The binder covered a largely helical surface of a UPF0149 family protein from Gammaproteobacteria, where nonpolar patches lay among many acidic side chains.

Target sequence: MSKPLDFAALDAVVRQIERGGDTAEIHGSVCGALCVQRPEEIDLFMLVDAGVPARSRAPEGLKQLRDEALVSLQDEALGFAPLLPDDSHSLETRVEAMAAWCAGFLFGLSLKPGFDPRAMSDDAQEILTDFTELTRASFDPEEDGELEEVAYAELVEYVRVGVQLIYMELRPDPMPDPQRSRSVH

Starting minibinder, 67 residues in three helices: MTPREELRAEARPLRRQLEPLRERFPGSFDGPNERFENRDSPFAELFAVLAEMEAEREARRRRRRRR

Modelled complex:
């Protein structure tokens, strides 16, 4: 049984992909795609823009990421969390990763043809527009009013909660009806 | 309480904290995001819709404050 991916393990996988990009962005993209597509329908190479021919297989680390992200999003104990750099990284690095994560999430949603955010509930629409604003979040030491550690933690918590709400509203495969299960002989 | 109801209750106070953060840290949310300048048409279309929705929300907030 392989152990769950943390940020460092995912970062190592991403660095092996020639055009793999930003680690936090990739986690966000997978989560966004999972909201609108079944796991087997997701083109993992498109999410990382690797330019790999269609007959190539996705690296095992990307498949593990997808499968673990799905389990987390389905967790009734609400255990999902975005994979972001930990406290050993500067606030600048963590804010940029959070912004990248949100951008990835919106990109993942966009891969579903015909996805229409205006058809969502009012709460979901607010979350998506807040995520759009968060993609612009940055740390600029030359401007007073930089984000504080507490403010960053509250924004990450909002992302964690908001993603789960979006997933629950959109998820492609709702739970089976228990009464239908009882009719099997 | 369902997991969805729990998340909504948790999200509401967190969402309200964005307004003070915008006012306290105005430069923190104004940076360019080069990722949204991606040439992928479906992403650009989604971003345009979200930007319109964002502007509509801001206009409603301004009317409420003036009333």
């Amino acid at each position: 049984m392989s152990k769950p991916l943390d940020f460092a393990a995912l970062d190592a996988v991403v660095r092996q992909i020639e055009r793999g990009g930003d680690t936090a962005e990739i986690h966000g993209s997978v989560c966004g795609a999972l909201c609108v597509q079944r796991p087997e329908e997701i083109d993992l190479f498109m999410l990382v823009d690797a330019g790999v021919p269609a007959r190539s297989r996705a690296p095992e680390g990307l498949k593990q990421l997808r499968d673990e992200a799905l389990v987390s999003l389905q967790d009734e104990a609400l255990g999902f969390a975005p994979l972001l750099p930990d406290d050993s990284h500067s606030l600048e690095t963590r804010v940029e990763a959070m912004a990248a994560w949100c951008a990835g999430f919106l990109f993942g949603l966009s891969l579903k043809p015909g996805f229409d955010p205006r058809a969502m509930s009012d709460d979901a629409q607010e979350i998506l527009t807040d995520f759009t604003e968060l993609t612009r979040a940055s740390f600029d030491p030359e401007e007073d009013g930089e984000l504080e550690e507490v403010a960053y933690a509250e924004l990450v918590e909002y992302v964690r909660v908001g993603v789960q709400l979006i997933y629950m509203e959109l998820r492609p495969d709702p739970m089976p009806d228990p009464q239908r299960s009882r009719s099997v002989h | 309480m369902t997991p969805r109801e729990e998340l909504r209750a948790e999200a509401r106070p967190l969402r309200r904290q964005l307004e003070p953060l915008r006012e306290r840290f105005p430069g923190s949310f104004d940076g360019p995001n080069e990722r949204f300048e991606n040439r992928d048409s479906p992403f650009a279309e989604l971003f345009a819709v979200l930007a319109e929705m964002e502007a509509e929300r801001e206009a409603r907030r301004r009317r409420r404050r003036r009333r």

All structures and binding outcomes were predictions from modelled interfaces, not measurements. Each mutant was made from the parent sequence, the best design so far, and replaced it only where stated. Edited residues belong to the binder, and the partners they touched belong to the target.

## Mutant 1

Arg15Lys/Leu46Ile/Val49Gly/Leu50Phe changed an arginine paired with target Asp123 and Glu126, and three helix 3 residues around target Pro117. Under this variant, interaction was predicted to be disfavoured. Ile46 and Gly49 lost Pro117, and Phe50 lost Leu128 and Thr132, suggesting poorer nonpolar packing.

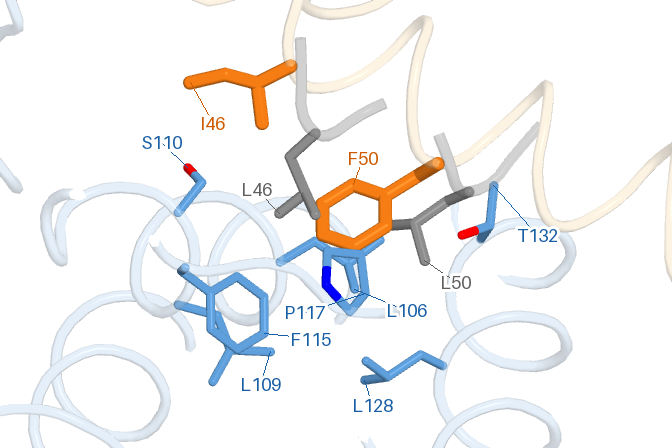
Leu50Phe and Leu46Ile near target Leu106 and Pro117, with old side chains gray, new ones orange and target residues blue. Each close-up shows one of several predicted models, with close polar atoms joined by dashes; some don't hold up in repeat predictions, and the text doesn't count them.

## Mutant 2

Arg4Tyr/Arg22Asn/Phe25Tyr replaced residues touching, respectively, target Met168, the acids Asp130 and Glu133, and the loop around Leu147. The change left predicted affinity about the same. Tyr4 added a hydrogen bond to Glu169, perhaps offsetting the salt bridges lost at Asn22, while Tyr25 stayed on the loop.

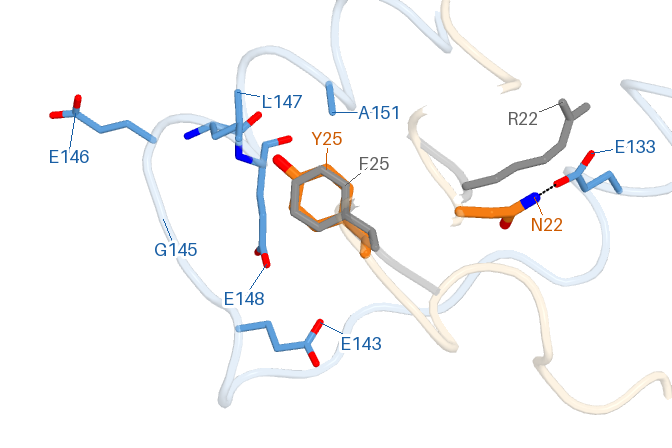
Phe25Tyr and Arg22Asn near target Leu147 and Glu133.

## Mutant 3

Pro3Glu/Leu18Met/Leu21Phe/Arg39Tyr altered two scarcely engaged residues and two helix 1 leucines, which lay against target Tyr158 and Leu155. It yielded a predicted tighter binder and became the parent sequence. Met18 and Phe21 reached Leu134, while Tyr39 met Phe107 and hydrogen-bonded to target Glu25. The extra packing probably helped, though no edit was isolated.

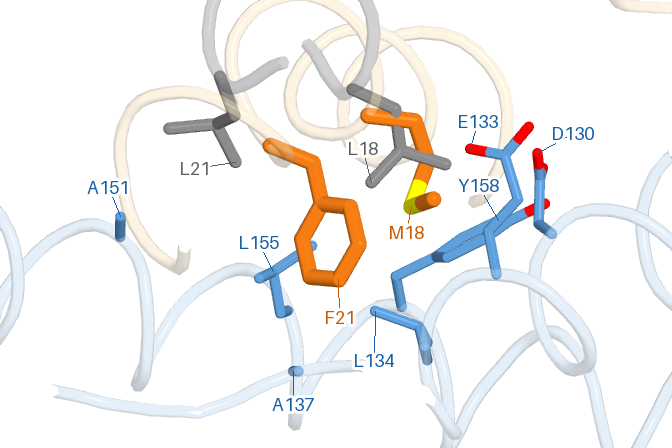
Leu18Met and Leu21Phe near target Leu134, Leu155 and Tyr158.

## Mutant 4

Arg8Ala/Arg15Ala/Ser28Leu replaced arginines paired with target Asp123, Glu126 and Asp130, and a serine whose backbone bonded to Arg136. In a word, the prediction was better, and all three edits were kept. The alanines retained packing, binder Arg12 took over Asp123, and Leu28 touched Phe139 and bonded backbone to backbone with Ser138. The original salt bridges seemed dispensable.

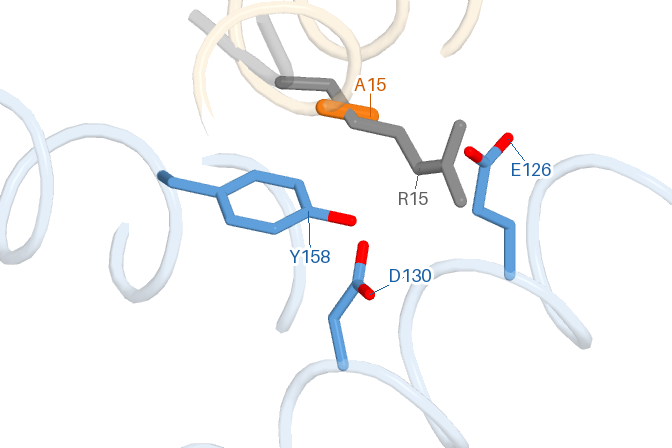
Arg15Ala near target Glu126, Asp130 and Tyr158.

## Mutant 5

Pro32Glu changed a loop residue without lasting target contact. Compared with the parent sequence, it showed essentially no change in predicted affinity. Glu32 also found no partner, probably explaining the tolerance.

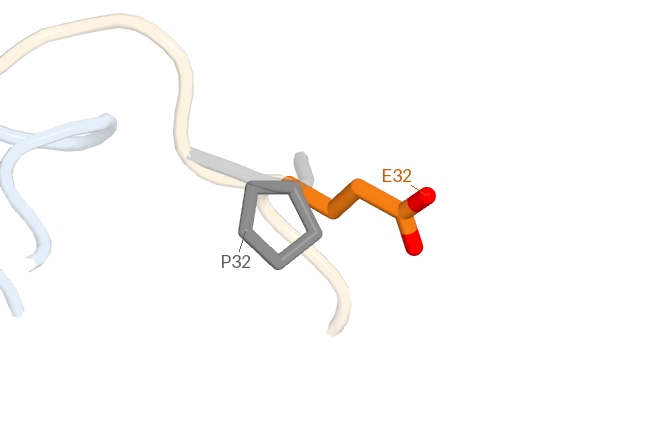
Pro32Glu, with no target residue close enough to draw.

## Mutant 6

Phe25Ile removed a ring resting on target Leu147 and Ala151. Under this edit, interaction was predicted to be disfavoured. Ile25 kept Leu147 but exchanged Ala151 for Asp144, plausibly a poorer partner for a nonpolar group.

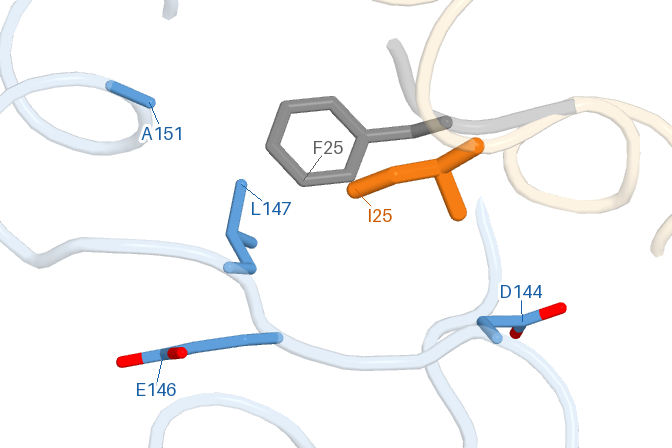
Phe25Ile near target Asp144, Leu147 and Ala151.

## Mutant 7

Glu10Phe/Phe29Lys/Glu54Tyr replaced glutamates paired with target Arg160 and Arg136, and a loop ring lying on Glu133, Leu134 and Ala137. The change greatly decreased predicted affinity. Both salt bridges vanished and Lys29 only grazed Arg136. Any of these losses could have contributed.

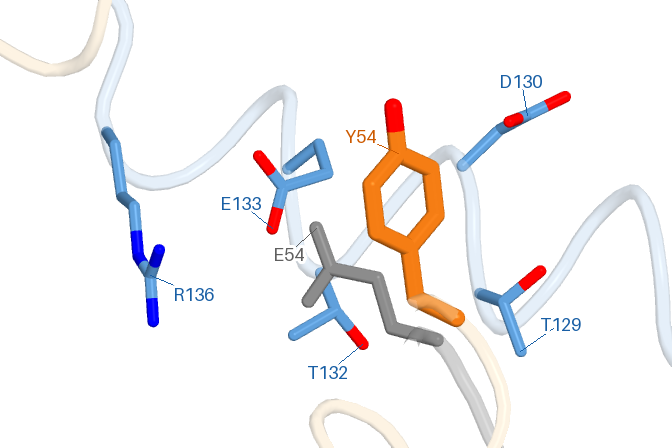
Glu54Tyr near target Thr129, Glu133 and Arg136.

## Mutant 8

Glu3His/Ala15Phe/Tyr39Lys altered residues touching target Glu76, Tyr158 and Phe107, respectively. It yielded a far looser binder in the model. His3 and Phe15 gained contacts, but Lys39 disengaged and binder Arg12 lost Asp123. Crowding at position 15 and the missing tyrosine were both plausible causes.

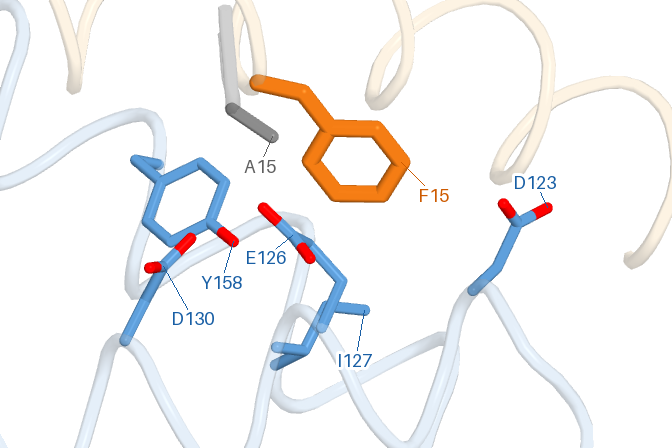
Ala15Phe near target Asp123, Glu126 and Tyr158.

## Mutant 9

Arg12His/Met18Trp/Arg24Asn/Arg57Lys changed residues contacting target Asp123, Tyr158, Glu148 and Thr129, respectively. Put briefly, the prediction was far worse. Positions 12 and 24 lost their salt bridges. Broader packing by Trp18 and new salt bridges from Lys57 apparently did not compensate.

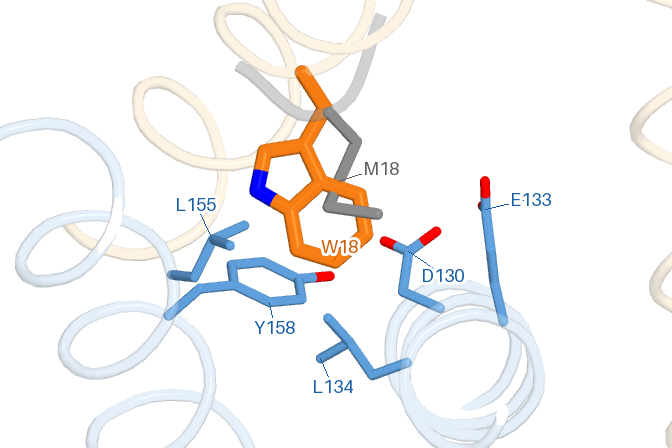
Met18Trp near target Leu134, Leu155 and Tyr158.

## Mutant 10

Phe25Leu/Arg35Asp/Arg57Gln replaced the ring on target Leu147, an arginine paired with Glu96, and another lying along Gln125, Glu126 and Thr129. Against the parent sequence, it showed a loss of predicted affinity. Leu25 touched only Asp144, Gln57 lost Gln125, and Asp35 disengaged, possibly repelled by Glu96.

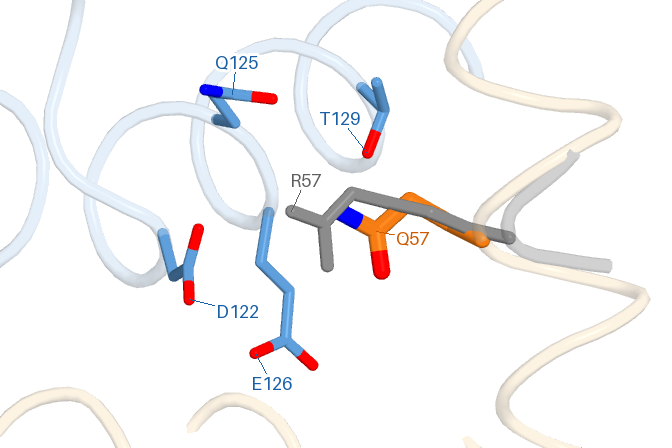
Arg57Gln near target Gln125, Glu126 and Thr129.

## Mutant 11

Leu14Ala shortened a helix 1 side chain nestled against target Glu157, Tyr158 and Val161. Under this edit, interaction was predicted to be strongly disfavoured. Ala14 reached only Tyr158. Because the edit stood alone, it pointed to Leu14 as a nonpolar anchor that a methyl group could not replace.

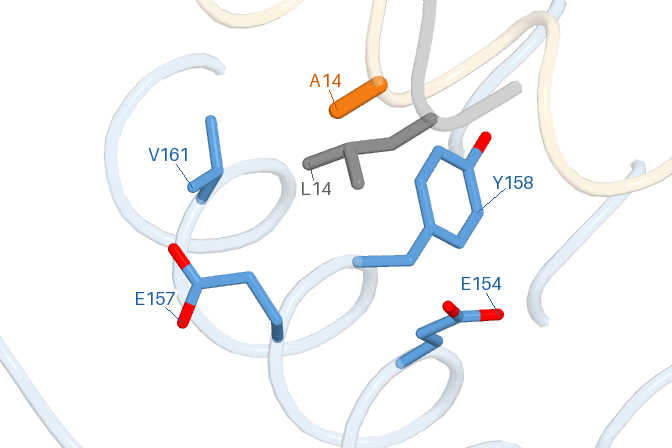
Leu14Ala near target Glu157, Tyr158 and Val161.

## Mutant 12

Ala11Trp/Pro26Phe/Phe29Thr/Glu52Met changed two marginal contacts, the ring on target Leu134, and a glutamate paired with Arg118. The change sharply decreased computed affinity. Thr29 touched only Arg136, Phe26 occupied the Leu134 patch, Trp11 met Ile127, and Met52 lost the salt bridge. The new rings may have distorted the fit.

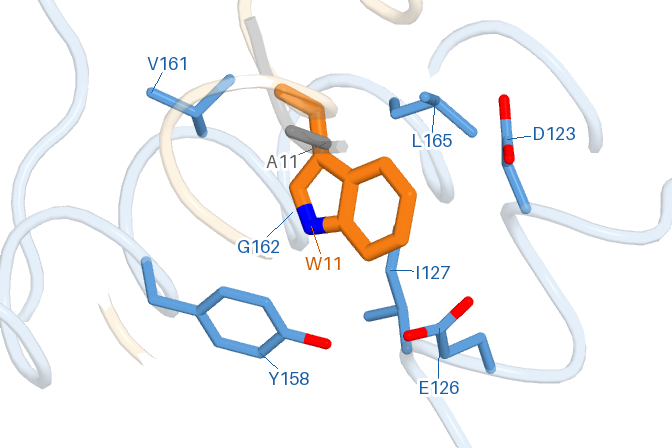
Ala11Trp near target Ile127, Tyr158 and Val161.

## Mutant 13

Ala15Tyr enlarged a residue facing target Glu126 and Tyr158. It yielded a predicted looser binder. Tyr15 kept both partners and hydrogen-bonded to Asp123, so the contacts did not explain the result.

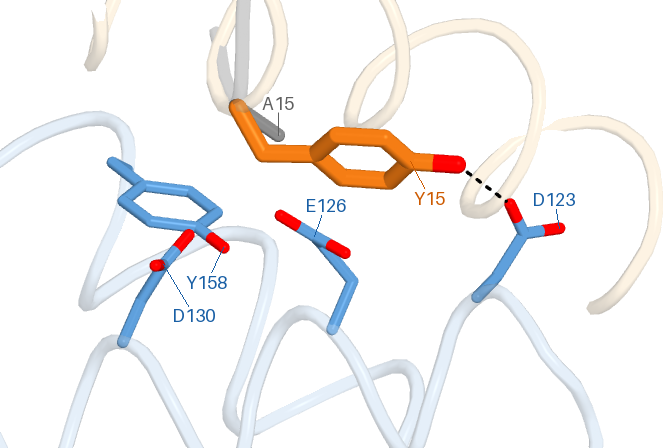
Ala15Tyr near target Asp123, Glu126 and Tyr158.

## Mutant 14

Gly31Ala/Leu50Tyr/Glu56Lys altered a glycine backbone-bonded to target Arg136, a leucine among Leu106, Pro117, Leu128 and Thr132, and a glutamate paired with Arg118. In a word, the prediction was worse. Ala31 and Tyr50 kept their partners, but Lys56 lost Arg118. Charge reversal, or extra bulk at position 50, may have been responsible.

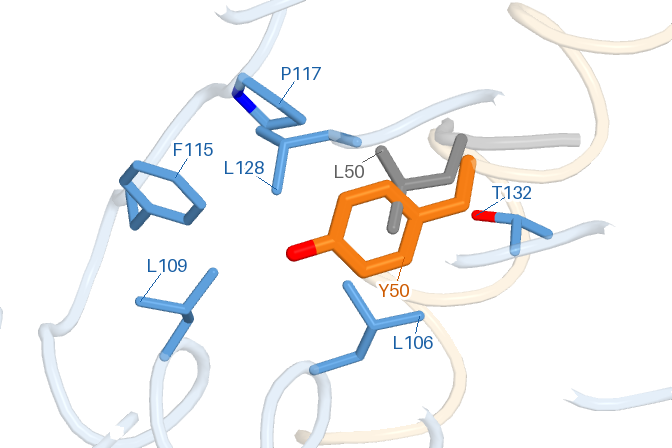
Leu50Tyr near target Leu106, Pro117 and Leu128.

## Mutant 15

Leu7Ile/Gln17His/Arg24Trp/Phe36Trp changed a free glutamine and residues contacting target Met168, Glu148 and Ala103. Relative to the parent sequence, it showed a large loss of predicted affinity. Ile7 lost Met168 and Trp24 lost the salt bridge, perhaps outweighing new contacts from His17 and Trp36.

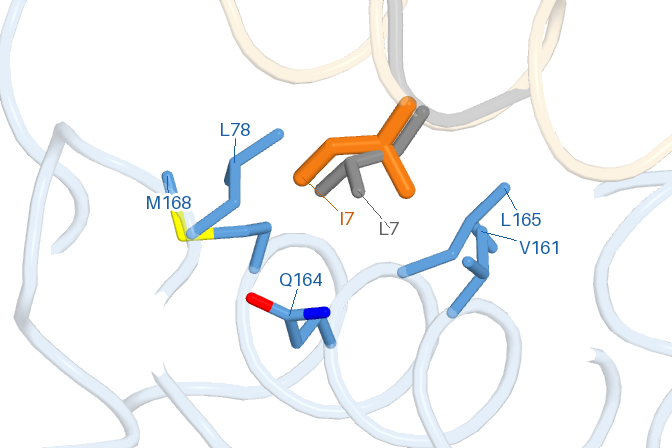
Leu7Ile near target Gln164, Leu165 and Met168.

## Mutant 16

Phe21Ile removed a ring touching target Ala151, Glu154 and Leu155. Under this edit, interaction was predicted to be favoured, and the mutant became the parent sequence. Ile21 touched only Leu155, but binder Met18, Leu28 and Phe29 gained Leu134, Leu147 and Leu155, respectively. The smaller side chain probably let its neighbours settle closer.

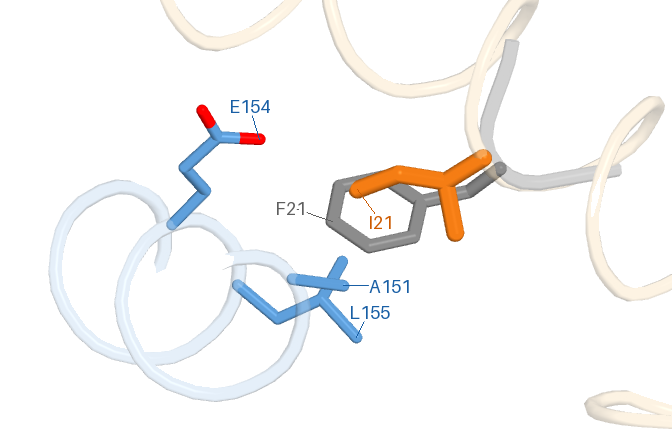
Phe21Ile near target Ala151, Glu154 and Leu155.

## Mutant 17

Arg12Leu/Phe29Leu/Asp30Asn replaced the partner of target Asp123, the ring on Leu134 and Leu155, and an aspartate grazing Arg136. The change decreased predicted affinity. Leu12 disengaged and Leu29 missed both leucines, suggesting that the charge, the ring's reach, or both mattered.

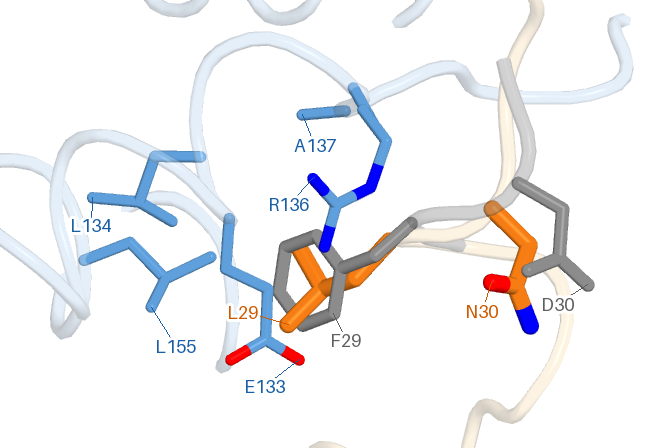
Phe29Leu and Asp30Asn near target Leu134, Arg136 and Leu155.

## What the predictions favoured

Mutant 16 was the best design, predicted to bind far better than the start. It carried Pro3Glu/Arg8Ala/Arg15Ala/Leu18Met/Leu21Ile/Ser28Leu/Arg39Tyr.

Final sequence: MTEREELAAEARPLARQMEPIRERFPGLFDGPNERFENYDSPFAELFAVLAEMEAEREARRRRRRRR

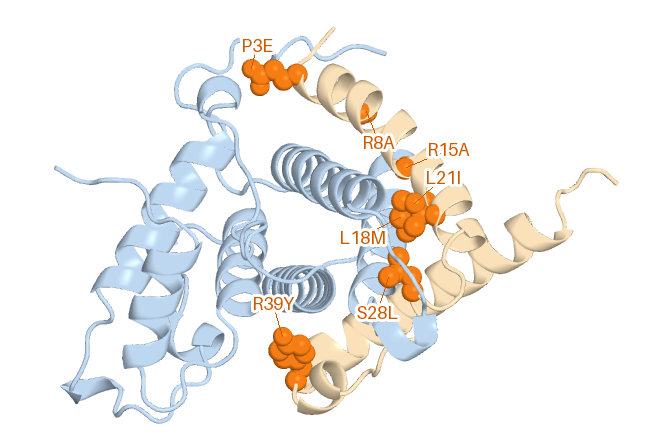
The final complex, with the target pale blue, the binder pale orange and side chains differing from the start as orange spheres.

On binder helix 1, the predictions favoured leucine at 14 against target Tyr158 and Val161, a small residue at 15, and isoleucine over phenylalanine at 21. In the following loop, they favoured a ring at 25 against target Leu147. Single edits supported each preference.

Combined edits suggested, less certainly, leucine at binder position 7, methionine at 18, phenylalanine at 29, tyrosine at 39, and leucines at 46 and 50 around target Pro117. They also favoured keeping binder arginines 12, 24 and 35 opposite target acids, and glutamates 10, 52, 54 and 56 opposite target arginines.

The predictions argued against trimming Leu14, removing those paired charges, or placing rings at 15 and probably 50. Larger side chains often added contacts without improving predicted binding, so matching size to site appeared to matter more.